# Designing a minibinder for a YddF family protein

The target is a YddF family protein from Chloracidobacterium.

Target sequence: MSNPADDPVQELGHSLHETPHQPAGLTTPSNRPSGRLLFLNASILTAYGVYRYEPVTPEAARQLIARFRQAGRTLYSAVGHRATAALMTRLLGIEVPFNRVTVEHLAGESAIVLRLNQRPPEGVVLSIADIEAIGYELGLVTRLE

Starting binder: QRLVARYGKYELYEEINQKGNPVYVYSFRDEKGREYFVIRPYVDSEEERRRQLREGIKILDRL

Structure prediction before any mutation:
């Protein structure tokens, strides 16, 4: 199956909105709101909008994560499959926790996703070994609008 | 995910989103292998569907 894309991951365009739709106390009081880097399952479609998917290498994804950490921006996991979260933790060299929640993918934000090469049967709990046998691709989904 | 139509390099899919609602997904893949896609509400009206198709293609064309 496909390897990650050749293009390096770039920091997303930013939102000029001061108050994104987030719980109180999590909103930064500034004119330059910070976007998050998300970690998602590949099939999460939560909002209408315009998106770009591109395959990425683990190395490119790690570099993007490092840039977000250096900028003090939020990393947020909504990966609802334990084996996927564990595999992403191993590939990315940081903790990607299991967190089965609905998240809104906001304009300007990117998500690192793990896309399986084949669709698994519904209700089947996959191990890391199962995911590796199926094959997978790490990707970056950016919401452009 | 169900392919509904193809317009040159653009594909239209009908999908169910994470909230269980039907949506339209307009997509194409560029020469570098990147996939661009637009997610819009499913509509029952043929008139509104044609309008949304035109809008979706316009968005993808400017990418």

All structures here are modelled, and every verdict on binding is a computed prediction rather than a measurement.

## The binder strand along target G49 to Y53

Q: What follows from changing the binder's V to M at position 23, R to K at 34 and P to F at 41?

A: Predicted binding is sharply reduced. Originally, binder V23 grazes target Y48, binder P41 rests against it, and binder R34 touches target E54. The mutant cannot be placed reliably, so the cause is unclear.

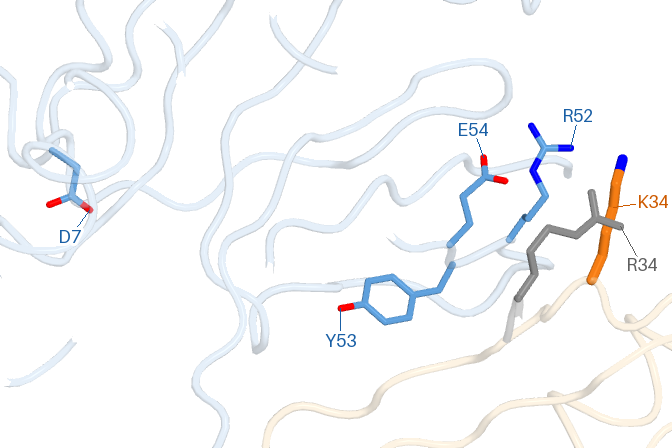
R to K at position 34 near target R52 and E54, with old side chains gray, new ones orange and target residues blue. In every panel, a dashed line is a polar contact in that particular model; a bond that most other predictions lack is treated as absent in the text.

Q: What about E to D at position 35, F to I at 37 and I to R at 39?

A: This design scores far below the incumbent, still the starting binder. The binder shifts, keeping its backbone hydrogen bonds to target G49, Y51 and Y53. However, the shorter D35 loses the salt bridge to target R115, I37 loses packing on target Y51, and R39 loses both target Y48 and Y51. Backbone pairing alone seems insufficient.

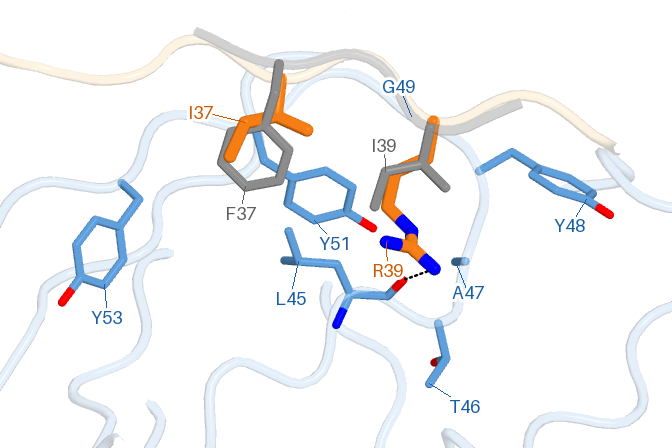
I to R at 39 and F to I at 37 near target L45, Y48 and Y51, with the old binder overlaid on the new pose.

Q: How do K to Q at position 32, F to M at 37 and P to E at 41 fare?

A: They are predicted to diminish binding. Binder M37 adds target I44 and Y53 to its Y51 contact, E41 still touches target Y48, and position 32 stays clear. These contacts do not explain the decline.

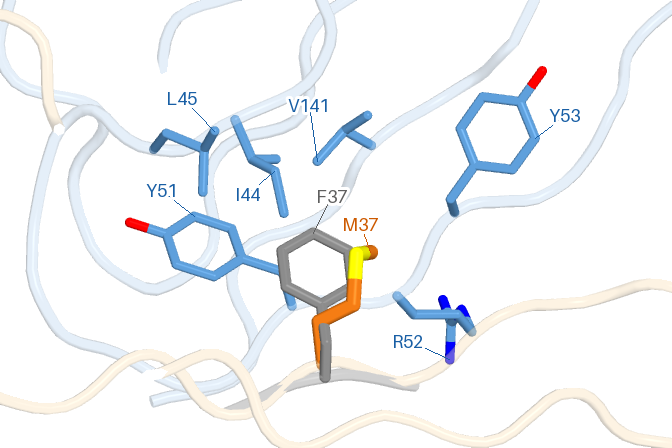
F to M at 37 among target I44, Y51 and Y53.

Q: And K to Q at position 19 with I to K at 39?

A: Predicted binding falls steeply. Position 19 has no lasting contact either way. Binder K39 hydrogen-bonds to the backbone of target L45 but loses isoleucine's packing on target Y51. A charge probably suits this hydrophobic patch poorly.

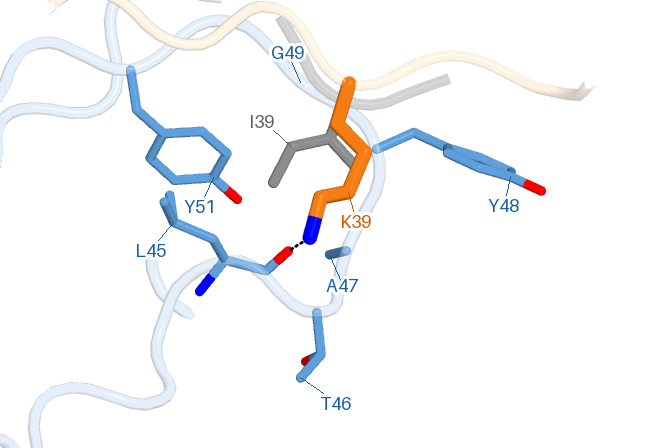
I to K at 39 beside target L45, Y48 and Y51.

Q: What comes of N to D at position 17 and R to K at 34?

A: Predicted binding is essentially unchanged, and the incumbent stays. Binder D17 sits closer against target L45, and K34 turns a simple contact with target E54 into a salt bridge, without evident benefit.

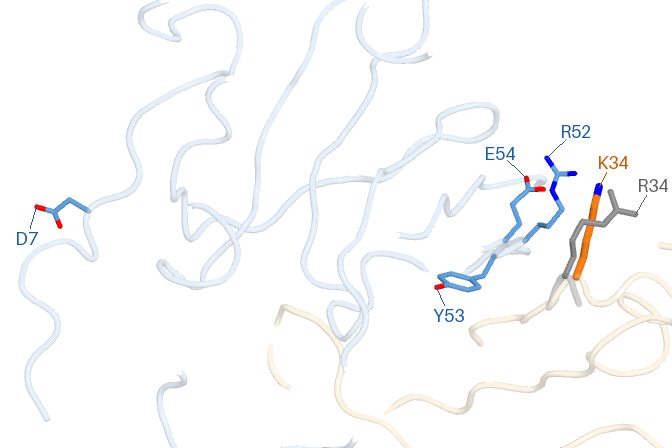
R to K at 34 beside target E54.

## The surface around target V50 and E145

Q: How does the binder respond to E to K at position 11, V to I at 38 and E to A at 48?

A: Predicted binding is improved, making this design the incumbent. Of the mutated positions, only 38 touches the target, at V50 as before, and binder L60 now joins it there. The larger isoleucine may fill this hydrophobic spot better, though the other mutations could contribute.

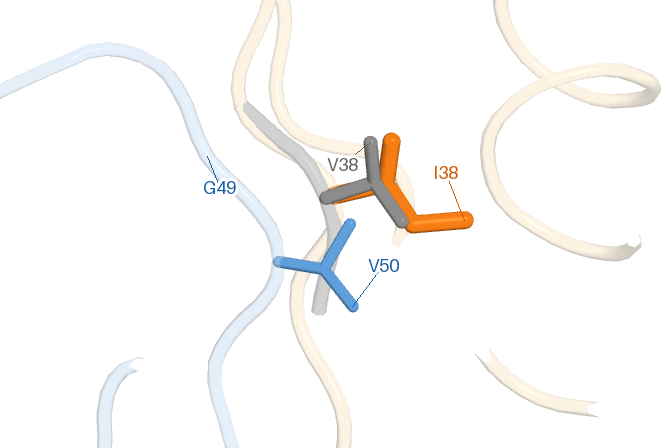
V to I at 38 against target V50.

Q: What happens with V to L at position 4, Y to L at 36 and I back to V at 38?

A: The design scores below the incumbent. Position 4 stays off the interface, while binder L36 and V38 still touch target R52 and V50, respectively. But the pose moves, separating binder L60 from target V50 and binder I59 from target E145. Smaller strand residues may support the helix's packing less well.

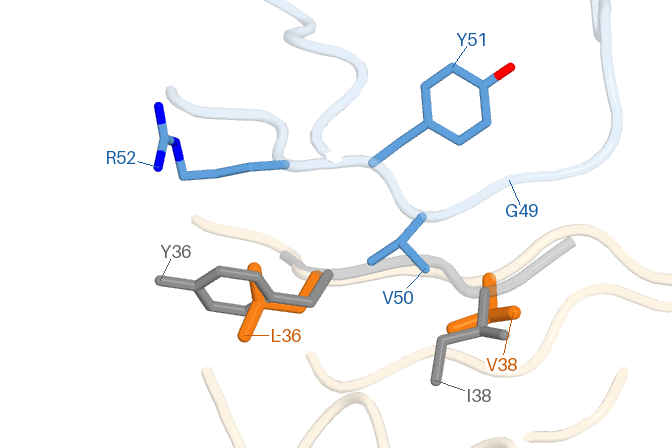
Y to L at 36 and I to V at 38 near target R52 and V50.

Q: Where do R to E at position 34, I to Q at 39 and L to F at 60 lead?

A: Predicted binding is greatly reduced. Binder E34 trades one like-charge neighbour, target R52, for another, target E54. As the pose shifts, position 60 loses target V50. Binder Q39 keeps isoleucine's partners and adds hydrogen bonds, though burying a polar amide may be costly.

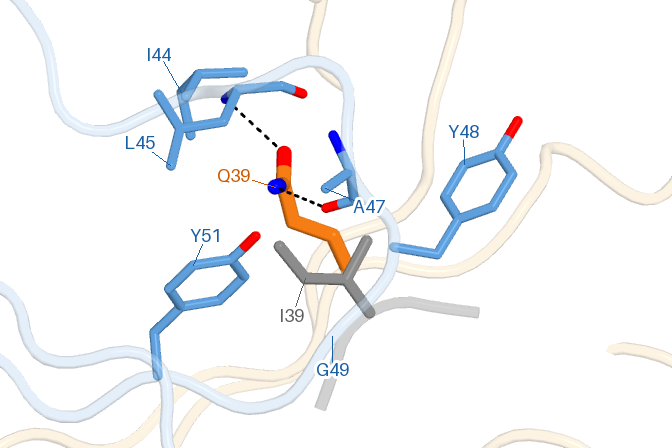
I to Q at 39 among target L45, A47, Y48 and Y51.

Q: What is the effect of G to D at position 33, I to W at 59 and R to H at 62?

A: The design scores about level with the incumbent, which stays. Binder D33 newly brushes target P55, and W59 keeps the contacts with target V50 and E145. Position 62 loses its salt bridge to target E145, which therefore looks dispensable here.

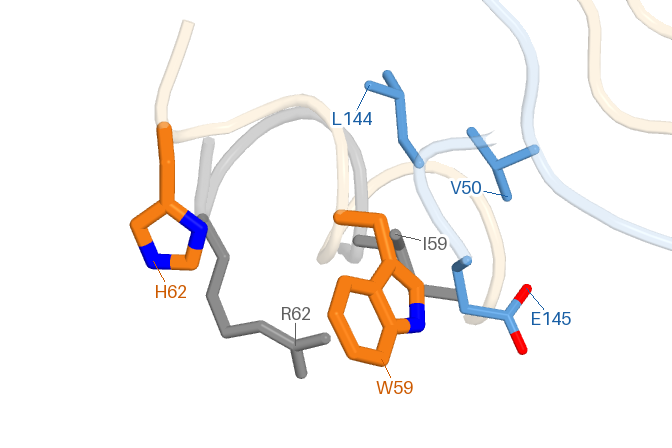
I to W at 59 and R to H at 62 near target V50 and E145.

Q: What about F to V at position 37, I to R at 59 and L to Y at 63?

A: Predicted binding holds steady, so nothing is carried forward. Binder V37 gives up packing on target Y51 but keeps the backbone bond. Binder R59 and R40 replace R62 in pairing with target E145, and binder Y63 reaches target R52 as well as L144. Gains may offset losses.

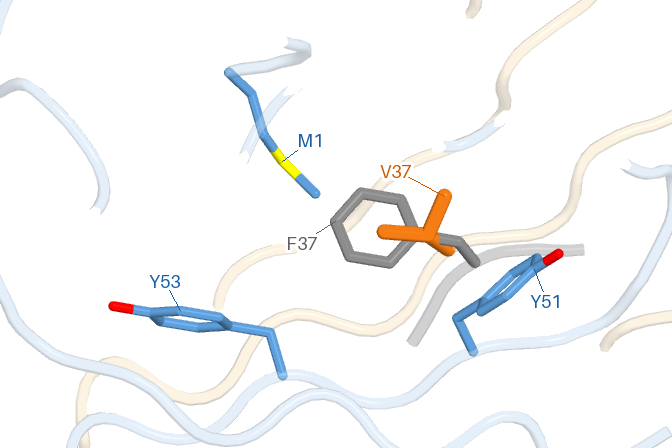
F to V at 37 near target Y51 and Y53.

Q: And Q to A at position 18, I to T at 38 and I to R at 59?

A: These mutations are predicted to diminish binding. Binder A18 exchanges light contacts around target I44 to T46 and T102 for a backbone bond to target L45. Binder R59, tolerated in the previous design, again pairs with target E145. One suspect is binder T38, which puts a polar hydroxyl near target V50.

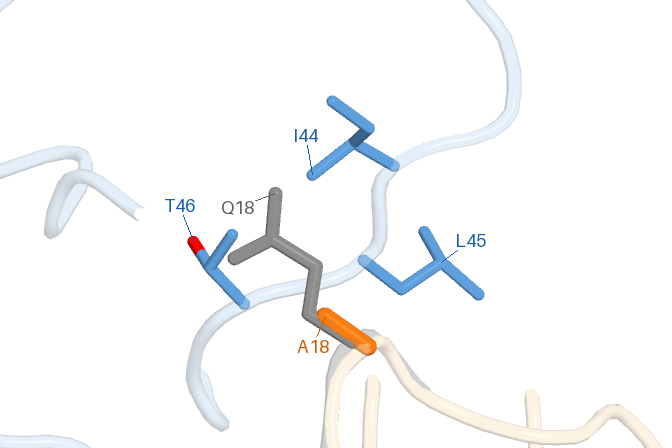
Q to A at 18 near target I44, L45 and T46, with the old binder overlaid on the new pose.

Q: How do E to D at position 35 and I to K at 38 compare with the incumbent?

A: They score far below it. Binder D35 loses the salt bridge to target R115 and the packing on target Y53, probably for lack of reach. Binder K38 brings a charge to hydrophobic target V50, and the pose shifts. Either mutation could be responsible.

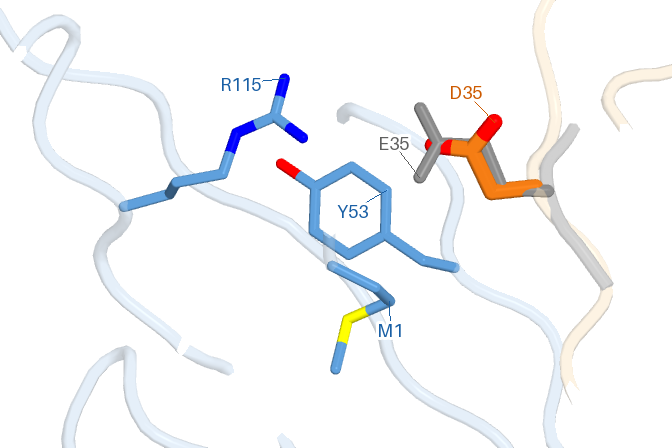
E to D at 35 near target Y53 and R115, with the old binder overlaid on the new pose.

## The target's L45 loop and the strand's flanks

Q: What results from E to A at position 15 and P to K at 22?

A: The pair is predicted to boost binding and becomes the incumbent. Binder A15 touches target L45 more lightly than glutamate does, position 22 stays clear, and binder Q18 regains a backbone bond to target L45. Removing a charge beside that leucine may help, but neither mutation is tested alone.

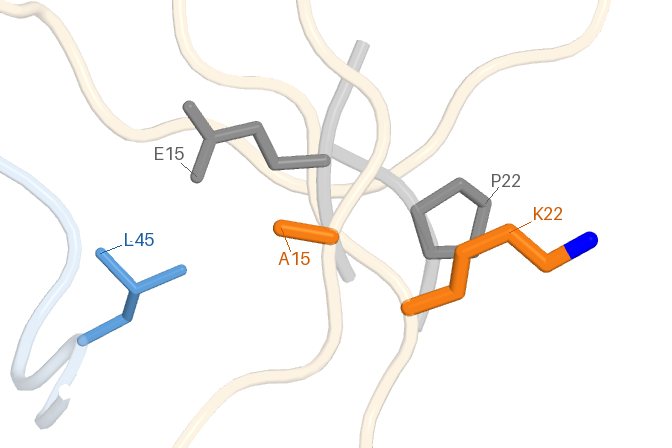
E to A at 15 and P to K at 22, shown with target L45.

Q: What about N to M at position 17, Y to M at 36 and F to A at 37?

A: Predicted binding is about the same, and the incumbent remains. Binder M36 leaves target R52, and binder A37 keeps only its backbone bond, losing packing on target Y51 and V141. Binder M17 extends its contact from target L45 through Y48, perhaps compensating.

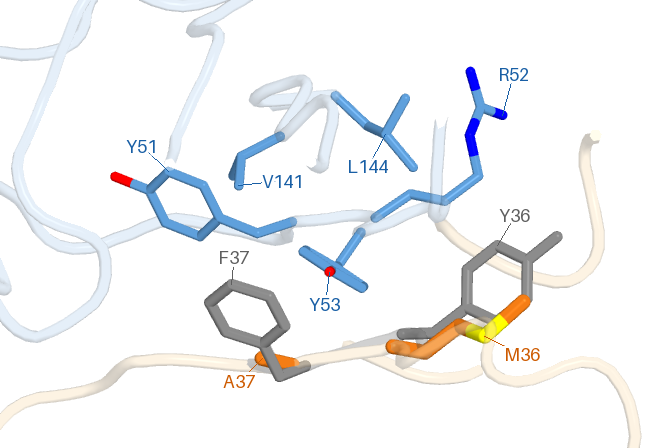
F to A at 37 and Y to M at 36 near target Y51, R52 and V141.

Q: How do R to I at position 40 and L to V at 60 perform?

A: Predicted binding is strongly reduced. Position 40 loses only a glancing contact with target G49, while the shorter binder V60 scarcely reaches target V50. Looser packing may matter, but these small changes hardly explain so large a drop.

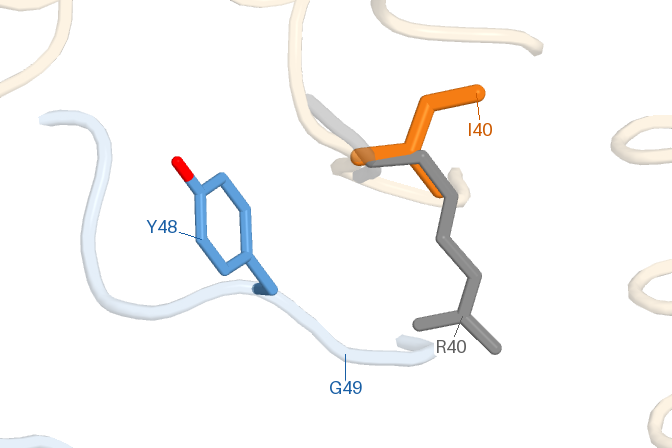
R to I at 40 near target Y48 and G49.

Q: What follows from R to Y at position 29 and Y to W at 36?

A: The design scores above the incumbent and replaces it. Binder Y29 hydrogen-bonds to target R115, where arginine had set like charges together. The broader ring of binder W36 covers target L144 as well as R52. Both plausibly help.

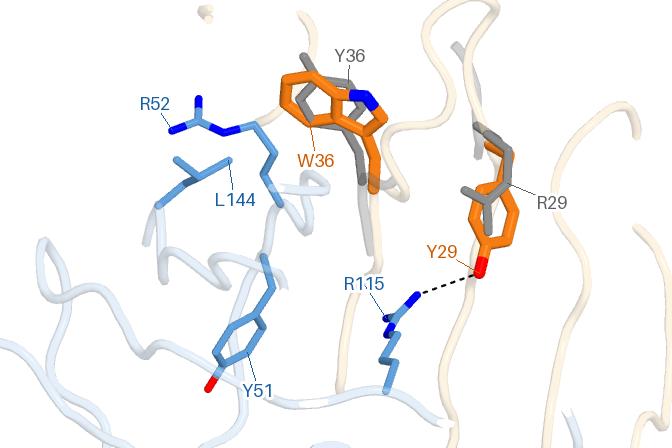
Y to W at 36 and R to Y at 29 near target R52, R115 and L144.

Q: And F to V at position 37, I to H at 39 and P to F at 41?

A: Predicted binding drops sharply. The original residues pack against target L45, Y48, Y51 and V141, but the mutant yields no dependable pose to compare. Valine at 37 is tolerated earlier, so suspicion falls on 39 and 41.

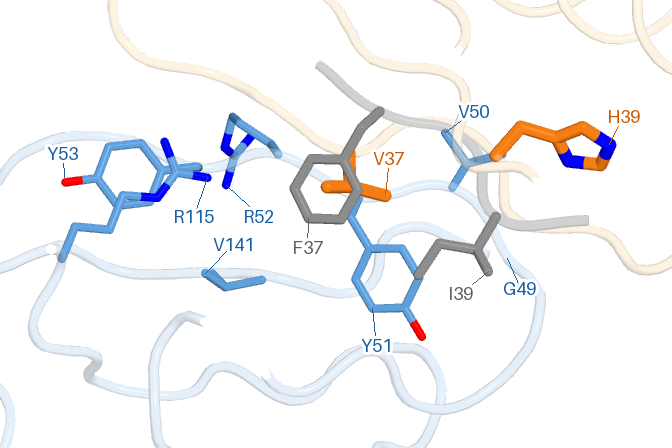
F to V at 37 and I to H at 39 near target Y51 and V141, with the variant overlaid on the earlier design's pose.

## The whole interface

The best design is the incumbent carrying K11, A15, K22, Y29, W36, I38 and A48. It scores far above the starting binder, with a confidently predicted interface.

Final binder: QRLVARYGKYKLYEAINQKGNKVYVYSFYDEKGREWFIIRPYVDSEEARRRQLREGIKILDRL

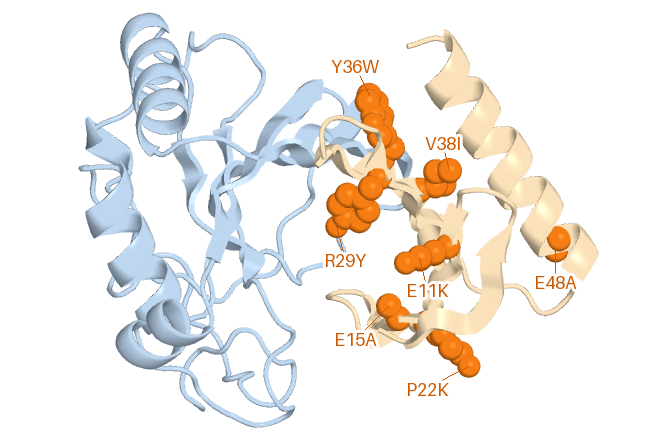
The final complex, with the target pale blue, the binder pale orange and side chains that differ from the start as orange spheres.

The predictions favor a binder strand whose positions 35, 37 and 39 pair with the backbone of target Y53, Y51 and G49. They prefer hydrophobic side chains at the core: binder I39 against target L45, Y48 and Y51, and binder I38 and L60 on target V50. Around these, they favor binder E35 and a neutral hydrogen-bonding residue at 29 facing target R115, and a large aromatic at 36 over target R52 and L144. Binder positions 37, 59 and 62 appear more forgiving.

The predictions disfavor polar or charged residues at binder positions 38 and 39, aspartate at 35, and replacing P41 or L60. Since mutations always arrive in groups, each of these preferences is an inference.